The surface that this antibody Fv covered on its target, a bacterial ferredoxin, was made of two helical stretches, the adjoining loops and a small part of a strand. It combined hydrophobic side chains with glutamates in one region and lysines and an arginine in another.

Target sequence: MAIDKVWRDDDINTCVACKICQSFAPRVFKVFDKMIVMPGVDYDKYENEIREAVESCPTGIIKIEHK

Starting antibody: VH: QVQLVQSGAEVKKPGSSVKVSCKASGGSLSNYILSWVRQAPGQGLEWMGWILLVSGIANYAQKFQGRVIITADESSNTAYMELNSLKSEDTAVYYCAKLDLADDDDDDDPGKLALSIWGQGTMVTVSS VL: DIVLTQTPLSLPVSLGDQASISCRSSQSLLHSSSYLRLHWYLQKPGQSPKLLIYKVSNRESGVPDRFSGSGSGTDFTLKISRVEAEDLGVYFCSQGSPKLRTTFGAGTKLELK

This is the structural model for those sequences.
């Protein structure tokens, strides 16, 4: 399934800046004080890494939307 | 360089509990994930769980769910593994190990996602 | 959980031999970016395990180039081109996904004939 959107959902929980998502997909996720989703990324290129980051986020705040 | 120093060997009776400590030092500690792995004499490695040091969020292997409690004290950079209701088959060396994550200073390199640094091990002997 | 099956469990060698150790996973470890999270550890007698090879083929710092890793999908191999005495011990493969849950192979003991 092609990925249309990737975002941090702060309504679910708070990012703890653990860098797990960046460790899977550094071109998509960058952690400063909290994780941000990098703009202008072809998410389909990193689909597996994004899925692993979503599954592994300890607070479950990474969301994706399919095309 | 990160170092992991564990508490000393313990001899325990069946039915009791043990709490092993693992103190981390060096580097940035905000993104430490410490894993616990045990090894019975002459046997292989068995993963028990991990803890994210900064938050105290832990994940456990199914085999140990309900008997193991992994905790952290972020202020002392120490993780603890407590194993309850000890049996003779829990006799093992217990290791803590650091899971390598993305570096704060390296924007584009992923972490190894491997256990890159291991403590010296803590022998726990359970005998009557 | 993913099961890692190592063969052989015991590998007797003479010094200077080439050695080959296999690790087979119950599920494919492939990802679209070729990020394979299959790692190798060496545990020398009386010591803690040490990371040897990460992500299939990358040598950890200080690991001699006589060690090489390869493989994809379900089949992975660690090779030692010329075994030296300091290479003796037990080799474990591992993987750590999803949710960073680690599993280990049963180990391969590299020992002198």
């Amino acid at each position: 399934m092609a990925i249309d959107k990737v975002w941090r959902d702060d309504d679910i929980n708070t990012c703890v800046a653990c860098k797990i998502c960046q460790s899977f997909a550094p071109r998509v996720f960058k952690v400063f004080d909290k994780m941000i989703v990098m703009p202008g990324v072809d998410y389909d290129k990193y689909e597996n890494e994004i899925r692993e980051a979503v599954e592994s986020c300890p607070t479950g705040i990474i969301k994706i939307e399919h095309k | 360089q990160v170092q992991l120093v564990q508490s000393g060997a313990e001899v325990k009776k069946p039915g009791s509990s043990v709490k092993v400590s693992c103190k981390a030092s060096g580097g940035s500690l905000s993104n430490y994930i410490l894993s616990w792995v045990r090894q019975a004499p002459g046997q292989g490695l068995e993963w028990m769980g991990w803890i994210l040091l900064v938050s105290g969020i832990a994940n456990y292997a199914q085999k140990f769910q309900g008997r193991v409690i992994i905790t952290a004290d972020e202020s002392s950079n120490t993780a603890y593994m407590e194993l309850n209701s000890l049996k003779s088959e829990d006799t093992a060396v217990y290791y803590c190990a650091k899971l390598d994550l993305a570096d704060d200073d390296d924007d584009d390199d992923p972490g190894k996602l491997a256990l890159s640094i291991w403590g010296q091990g803590t022998m726990v002997t359970v005998s009557s | 959980d993913i099961v890692l099956t190592q063969t052989p469990l015991s590998l007797p060698v003479s010094l200077g031999d080439q050695a080959s150790i296999s690790c087979r996973s119950s599920q494919s470890l492939l990802h679209s970016s070729s990020y394979l999270r299959l790692h190798w550890y060496l545990q020398k007698p009386g010591q803690s395990p040490k990371l040897l090879i990460y992500k299939v083929s990358n040598r950890e710092s200080g690991v001699p180039d006589r060690f090489s890793g390869s493989g994809s999908g379900t089949d992975f191999t660690l090779k030692i081109s010329r075994v030296e005495a300091e290479d003796l011990g037990v080799y474990f493969c591992s993987q750590g996904s999803p949710k960073l849950r680690t599993t280990f192979g049963a180990g391969t003991k590299l020992e002198l004939k």

All structures and binding effects here are computed estimates that only experiments could confirm. Residues are numbered sequentially along each chain, without an antibody numbering scheme. Each design was compared with the parent sequence, meaning the best one found up to that point.

The first design was heavy Leu101→Pro/Pro110→Ala, in CDR-H3, where the leucine had rested on target Ile20 and the proline on target Pro26. Predicted affinity was essentially unaltered, and the parent sequence was kept. Pro101 met target Lys19 and hydrogen-bonded through its backbone to Ser23, while Ala110 only grazed the surface. Heavy Ala102 lost its contacts and heavy Val54 reached target Val16, so gains and losses may have cancelled.

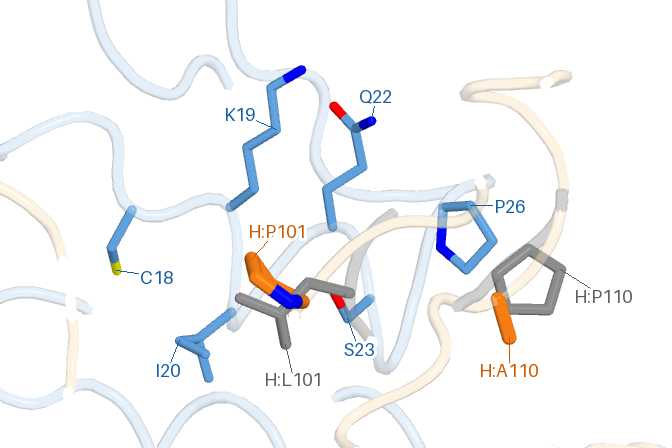
Heavy Leu101→Pro/Pro110→Ala near target Lys19, Ile20, Ser23 and Pro26, with old side chains gray, new ones orange and target residues blue. These views use one predicted model apiece and draw its polar contacts as dashes; the text goes by what most predictions agree on, which may be fewer bonds.

Heavy Leu52→Ile/Leu101→Phe replaced the CDR-H2 leucine lying against target Cys18 and Pro58 and the CDR-H3 leucine on Ile20. By the model's reckoning, this variant was a weaker binder than the parent sequence. Ile52 now met target Pro58 and Thr59, and Phe101 met Val16 and Cys18. The antibody shifted, taking heavy Ile33 off target Ile20 and heavy Ile57 off Pro58. The new shapes probably fitted this patch poorly, despite remaining hydrophobic.

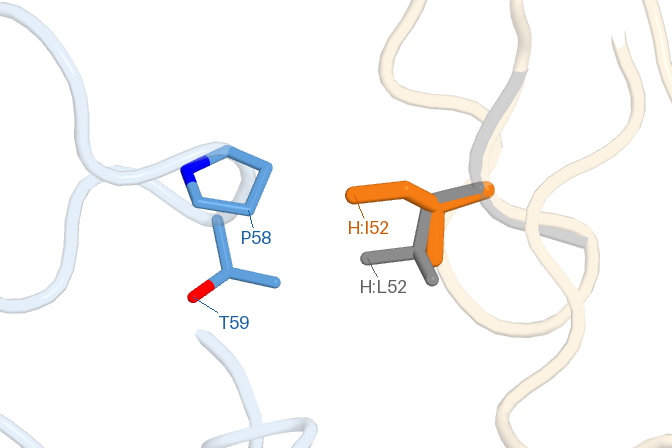
Heavy Leu52→Ile beside target Pro58 and Thr59, with the old binder laid onto the new pose.

Heavy Leu52→Met/Pro110→Met put flexible side chains where leucine had touched target Cys18 and Pro58, and proline had touched Pro26. The resulting sequence was predicted to bind more loosely and was dropped. Met52 kept both partners, Met110 moved to target Phe24, and heavy Asn31 gained target Lys19. These contacts did not explain the decline, although ordering two flexible methionines could carry a cost.

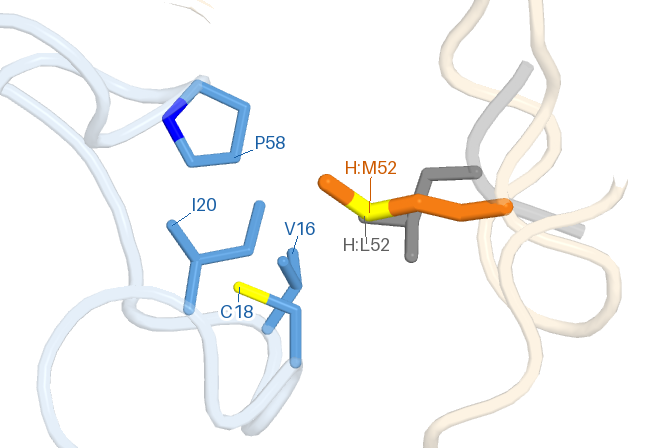
Heavy Leu52→Met among target Val16, Cys18, Ile20 and Pro58.

In heavy Ser55→Thr/Ala102→Thr, the CDR-H2 serine had skimmed target Val16, while the alanine had lain against Gln22 and Ser23, with a backbone hydrogen bond to the latter. Computed affinity stayed about level, and neither mutation was retained. Thr55 settled onto Val16, but Thr102 made no lasting contact and heavy Asp104 lost its salt bridge to target Lys19. Heavy Leu101 took over the bond to Ser23, perhaps compensating.

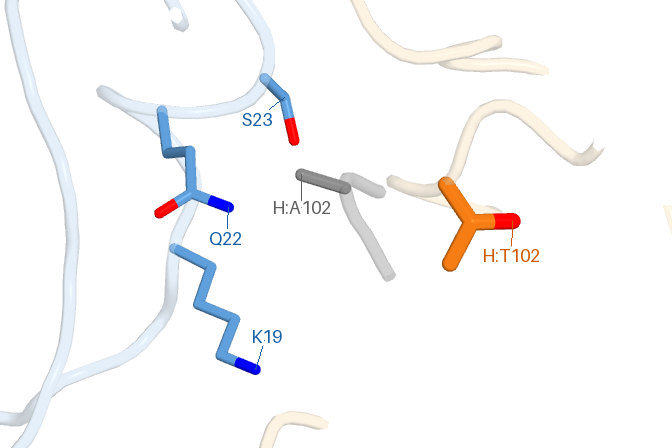
Heavy Ala102→Thr beside target Lys19, Gln22 and Ser23.

Next came heavy Gly111→Ser/light Arg37→Ile. The CDR-H3 glycine had brushed target Ser23, and the CDR-L1 arginine had leaned on Phe24 while forming a salt bridge with Glu52. The model judged this a far weaker binder than the parent sequence. It could not place the antibody reliably, so no new contacts could be read. Removing the charge that paired with Glu52 was a plausible cause, as was adding a side chain where the loop might need glycine.

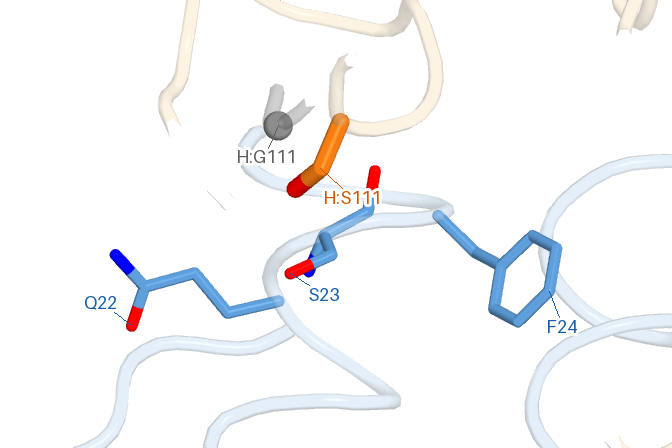
Heavy Gly111→Ser near target Gln22, Ser23 and Phe24, with the variant laid onto the earlier pose.

Heavy Asp108→Glu/light Ser32→Ile lengthened the CDR-H3 acid paired with target Lys30 and replaced a CDR-L1 serine at the fringe of Glu49. This sequence was expected to bind about as tightly as before and was not adopted. Glu108 switched its salt bridge to target Arg27, and Ile32 only skimmed Asn48 and Glu52. Exchanging one basic partner for another was apparently an even trade.

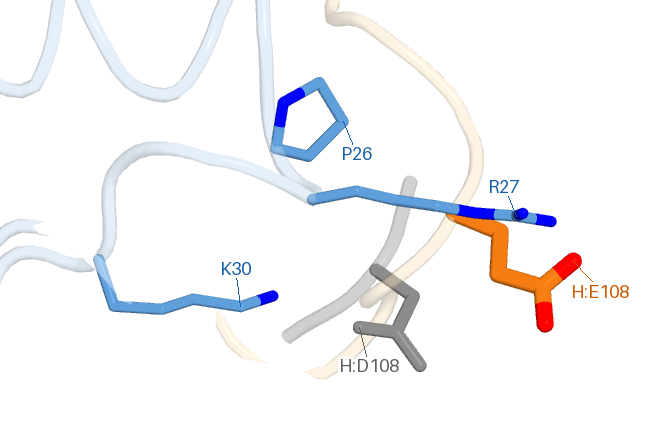
Heavy Asp108→Glu with target Pro26, Arg27 and Lys30.

Heavy Ile57→Leu/Leu101→Tyr changed the CDR-H2 isoleucine on target Pro58 and the leucine on Ile20. Predicted affinity was compromised, so the parent sequence stood. Leu57 still touched Pro58, and Tyr101 spread over target Cys18, Lys19 and Ile20, hydrogen-bonding to the Cys18 backbone. However, heavy Ala102 lost its Gln22 contact and Ser23 bond, and heavy Asp104 its bridge to Lys19. As with phenylalanine, an aromatic ring here may have gained contacts at its neighbours' expense.

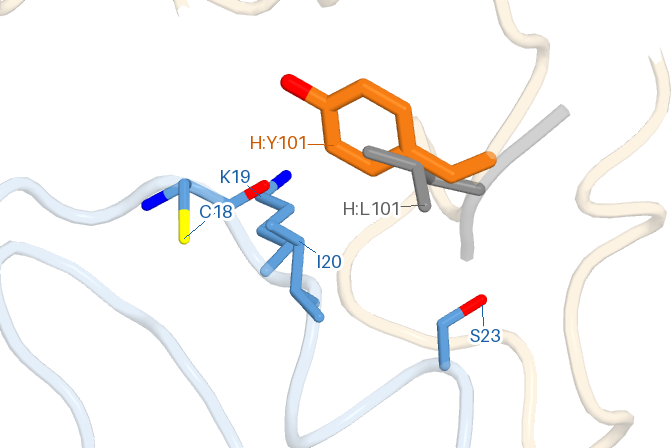
Heavy Leu101→Tyr with target Cys18, Lys19, Ile20 and Ser23.

Heavy Ser30→Asp/light Lys99→Ala altered a CDR-H1 serine with no stable contact and a CDR-L3 lysine that lay along target Glu55 and bonded through its backbone to Ser56. In the model, the variant was about as good a binder as the parent sequence, which remained in place. Asp30 stayed unengaged, Ala99 barely reached either partner, and heavy Ser55 gained target Val16. The lysine therefore seemed dispensable, even beside an acid.

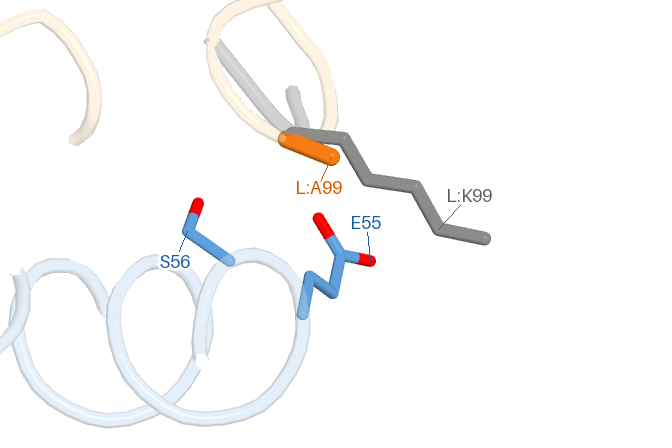
Light Lys99→Ala beside target Glu55 and Ser56.

Heavy Asn31→Tyr/light Arg37→Lys exchanged a CDR-H1 residue grazing target Cys18 and the arginine that held Phe24 and Glu52. The sequence bound with roughly unchanged tightness in the prediction and was set aside. Tyr31 made only glancing contacts, while Lys37 gave up Phe24 but preserved the salt bridge. Set against the isoleucine result, this suggested that positive charge was what mattered at light position 37.

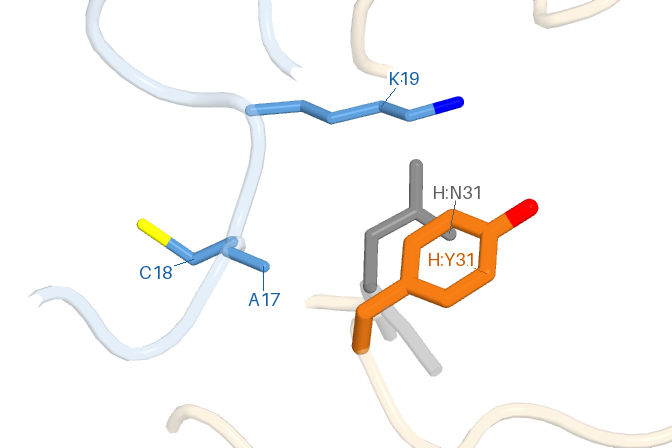
Heavy Asn31→Tyr near target Ala17, Cys18 and Lys19.

Heavy Asp107→Pro/Asp109→Glu fell in the acidic run of CDR-H3, where Asp107 had made a backbone hydrogen bond to target Lys30 and Asp109 had brushed Pro26. Computed affinity improved, and this design became the parent sequence. Pro107 kept the bond and Glu109 remained marginal, so the contacts offered no explanation. A better-organized loop was one possibility, but neither mutation could be credited alone.

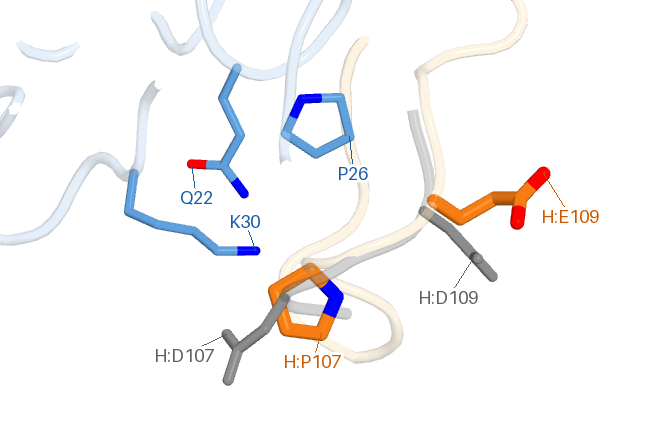
Heavy Asp107→Pro/Asp109→Glu with target Gln22, Pro26 and Lys30.

On that background, heavy Ile57→Arg/Ala102→Gly replaced the isoleucine on target Pro58 and the alanine against Gln22 and Ser23. The model rated the variant a weaker binder than the parent sequence. Arg57 stayed on Pro58 and added a hydrogen bond to its backbone, whereas Gly102 disengaged. Because Thr102 had also disengaged without a net penalty, glycine's flexibility or the charged replacement for Ile57 seemed likelier causes than the lost contacts.

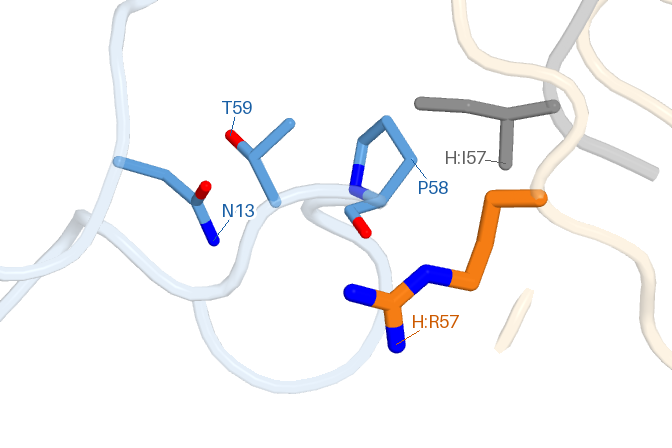
Heavy Ile57→Arg near target Asn13, Pro58 and Thr59.

Heavy Tyr32→Ile/Pro107→Asp changed a CDR-H1 tyrosine lacking any persistent contact and restored aspartate at the position bonded to target Lys30. Binding was predicted to be about equally tight, so the parent sequence kept its proline. The backbone bond survived and Ile32 stayed unengaged, while heavy Asn31 gained target Ala17 and Cys18, and heavy Leu101 gained Ile20. This tolerated reversal cautioned against attributing the earlier improvement to proline alone.

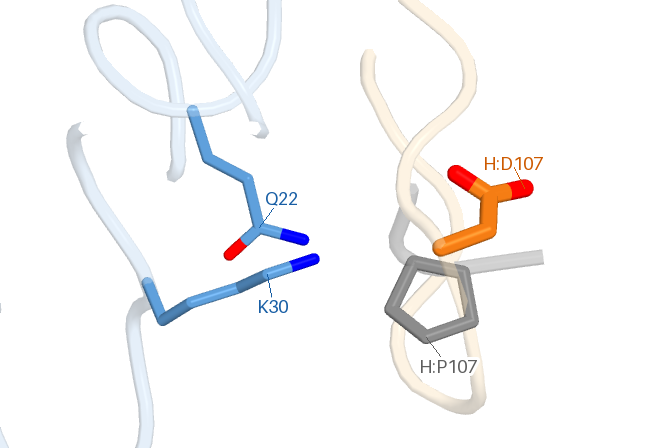
Heavy Pro107→Asp beside target Gln22 and Lys30.

In CDR-L3, light Gly96→Val/Lys99→Ala replaced a glycine with no regular target partner and the lysine whose backbone bonded to target Ser56. Predicted affinity rose, and both mutations were carried forward. Val96 made no steady contact, Ala99 retained the bond, and light Pro98 gained target Glu52. Since Ala99 had appeared in a neutral design, valine may have helped by shaping the loop, although the different background and companion mutation left this unproven.

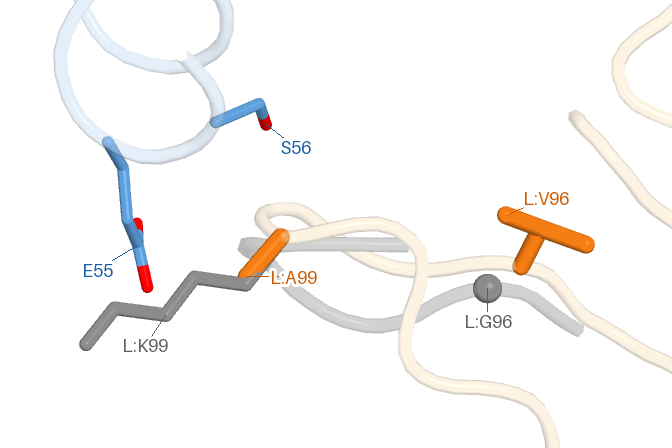
Light Gly96→Val/Lys99→Ala with target Glu55 and Ser56.

Light Ser97→Ala/Ala99→Gly then trimmed a serine at the edge of target Phe24 and the alanine bonded to Ser56. By the model's estimate, the variant roughly matched the parent sequence, and it was not taken up. Both contacts persisted. Lysine, alanine and glycine had now all supported the Ser56 bond, consistent with position 99 working mainly through its backbone.

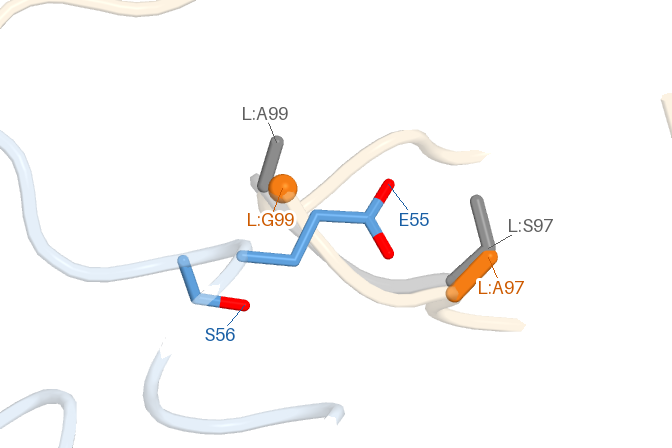
Light Ser97→Ala/Ala99→Gly near target Glu55 and Ser56.

Heavy Asp108→Arg/light Arg37→Val altered two charged residues. The aspartate had engaged target Arg27 and formed a salt bridge with Lys30, and the arginine had held Phe24 and Glu52. This sequence was predicted to bind far more loosely and was discarded. Arg108 merely grazed target Ser23, Val37 lost touch, and the antibody shifted, pulling heavy Pro110 off Pro26 and heavy Leu113 off Ser23. Losing both salt bridges probably contributed, perhaps worsened by placing a positive charge near the target's basic residues.

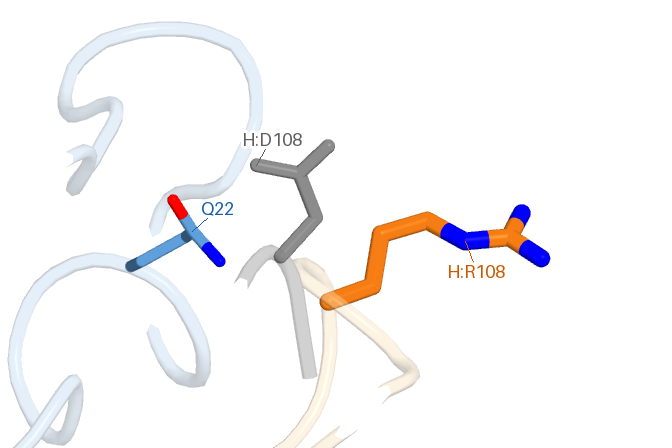
Heavy Asp108→Arg near target Gln22, with the old binder laid onto the new pose.

Heavy Asp108→Glu/light Ser97→Leu enlarged both the acid facing target Arg27 and Lys30 and the serine skimming Phe24. Modelled affinity was reduced, leaving the parent sequence in place. Glu108 kept only the Lys30 bridge. Leu97 pressed against Phe24 and Glu52, and light Arg37 lost both, bonding to the target Ser23 backbone instead. Since Glu108 had been tolerated earlier, the likelier explanation was that leucine crowded out the arginine.

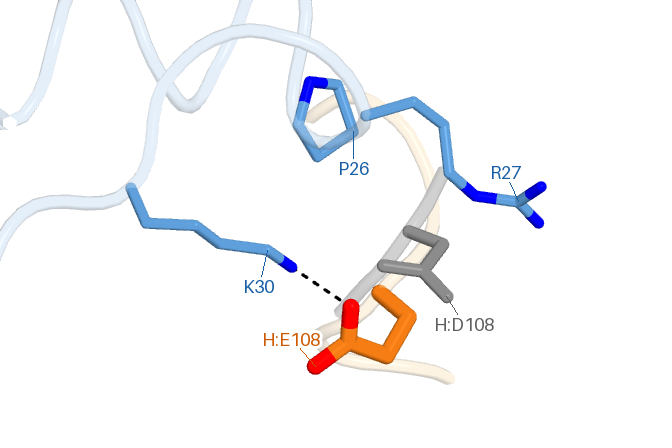
Heavy Asp108→Glu beside target Pro26, Arg27 and Lys30.

Light Ser33→Ile/Pro98→Ala changed a CDR-L1 serine that by then had no stable contact and the proline resting on target Glu52 and Glu55. The model found this about as good a binder as the parent sequence, which was retained. Ile33 just reached target Glu49 and Ala98 kept both glutamate contacts, suggesting that the proline ring was not required.

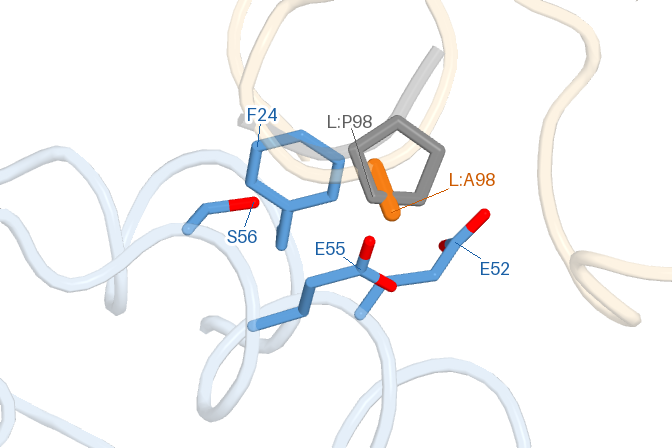
Light Pro98→Ala with target Phe24, Glu52, Glu55 and Ser56.

Heavy Ser55→Arg/light Ser32→Asn replaced one serine that brushed target Val16 and another with no lasting partner. Predicted binding was about as tight as before, and neither mutation was kept. Arg55 lay against Val16, Asn32 skimmed target Glu49, and heavy Asn31 gained target Cys18. These contacts were probably too peripheral to add much.

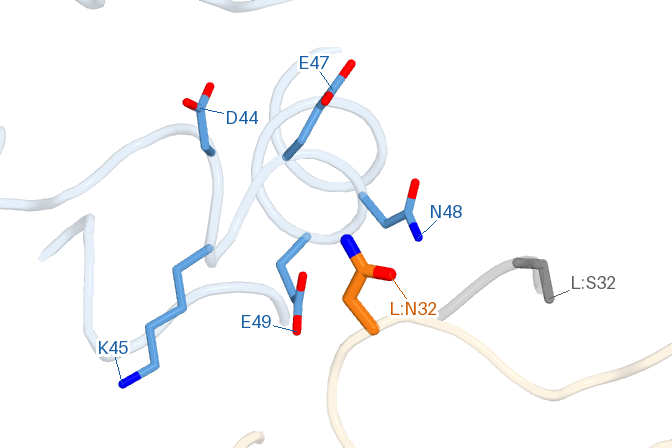
Light Ser32→Asn near target Asn48 and Glu49, with the old binder laid onto the new pose.

The best design overall carried heavy Asp107→Pro/Asp109→Glu and light Gly96→Val/Lys99→Ala. It was predicted to bind far better than the starting antibody, with moderate confidence in the modelled interface.

Final sequence: VH: QVQLVQSGAEVKKPGSSVKVSCKASGGSLSNYILSWVRQAPGQGLEWMGWILLVSGIANYAQKFQGRVIITADESSNTAYMELNSLKSEDTAVYYCAKLDLADDDDPDEPGKLALSIWGQGTMVTVSS VL: DIVLTQTPLSLPVSLGDQASISCRSSQSLLHSSSYLRLHWYLQKPGQSPKLLIYKVSNRESGVPDRFSGSGSGTDFTLKISRVEAEDLGVYFCSQVSPALRTTFGAGTKLELK

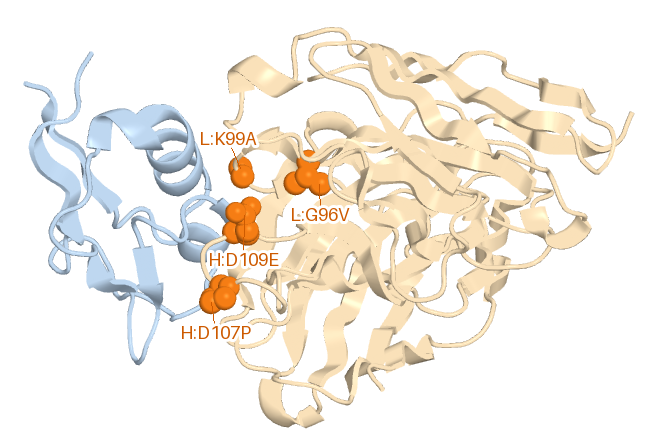
The whole final complex, with the target pale blue, the binder pale orange and side chains that differ from the start as orange spheres.

For this ferredoxin, the predictions favored complementary charges around a closely fitted hydrophobic patch. The clearest preference was for arginine or lysine at light 37, opposite target Glu52, with a small residue at light 97 to leave it room. An acid at heavy 108 suited target Arg27 and Lys30. Aliphatic side chains covered the patch: heavy Ile33 and Leu101 on target Ile20, heavy Leu52 on Cys18, heavy Ile57 on Pro58, and heavy Leu113 and light Leu100 on Phe24.

Backbone hydrogen bonds joined heavy 101 and 111 to target Ser23, heavy 107 to Lys30, and light 99 to Ser56. Both predicted gains came from CDR3 mutations that made no new contacts of their own, pointing to loop shape as worth exploring, whereas larger side chains at heavy 31 and 55 or light 32 and 33 brought no evident benefit. Because mutations came in pairs, individual effects remained inferences. With that caveat, the predictions favored avoiding aromatics at heavy 101, replacements for heavy Leu52 or Ile57, a positive charge at heavy 108, and above all a hydrophobic residue at light 37.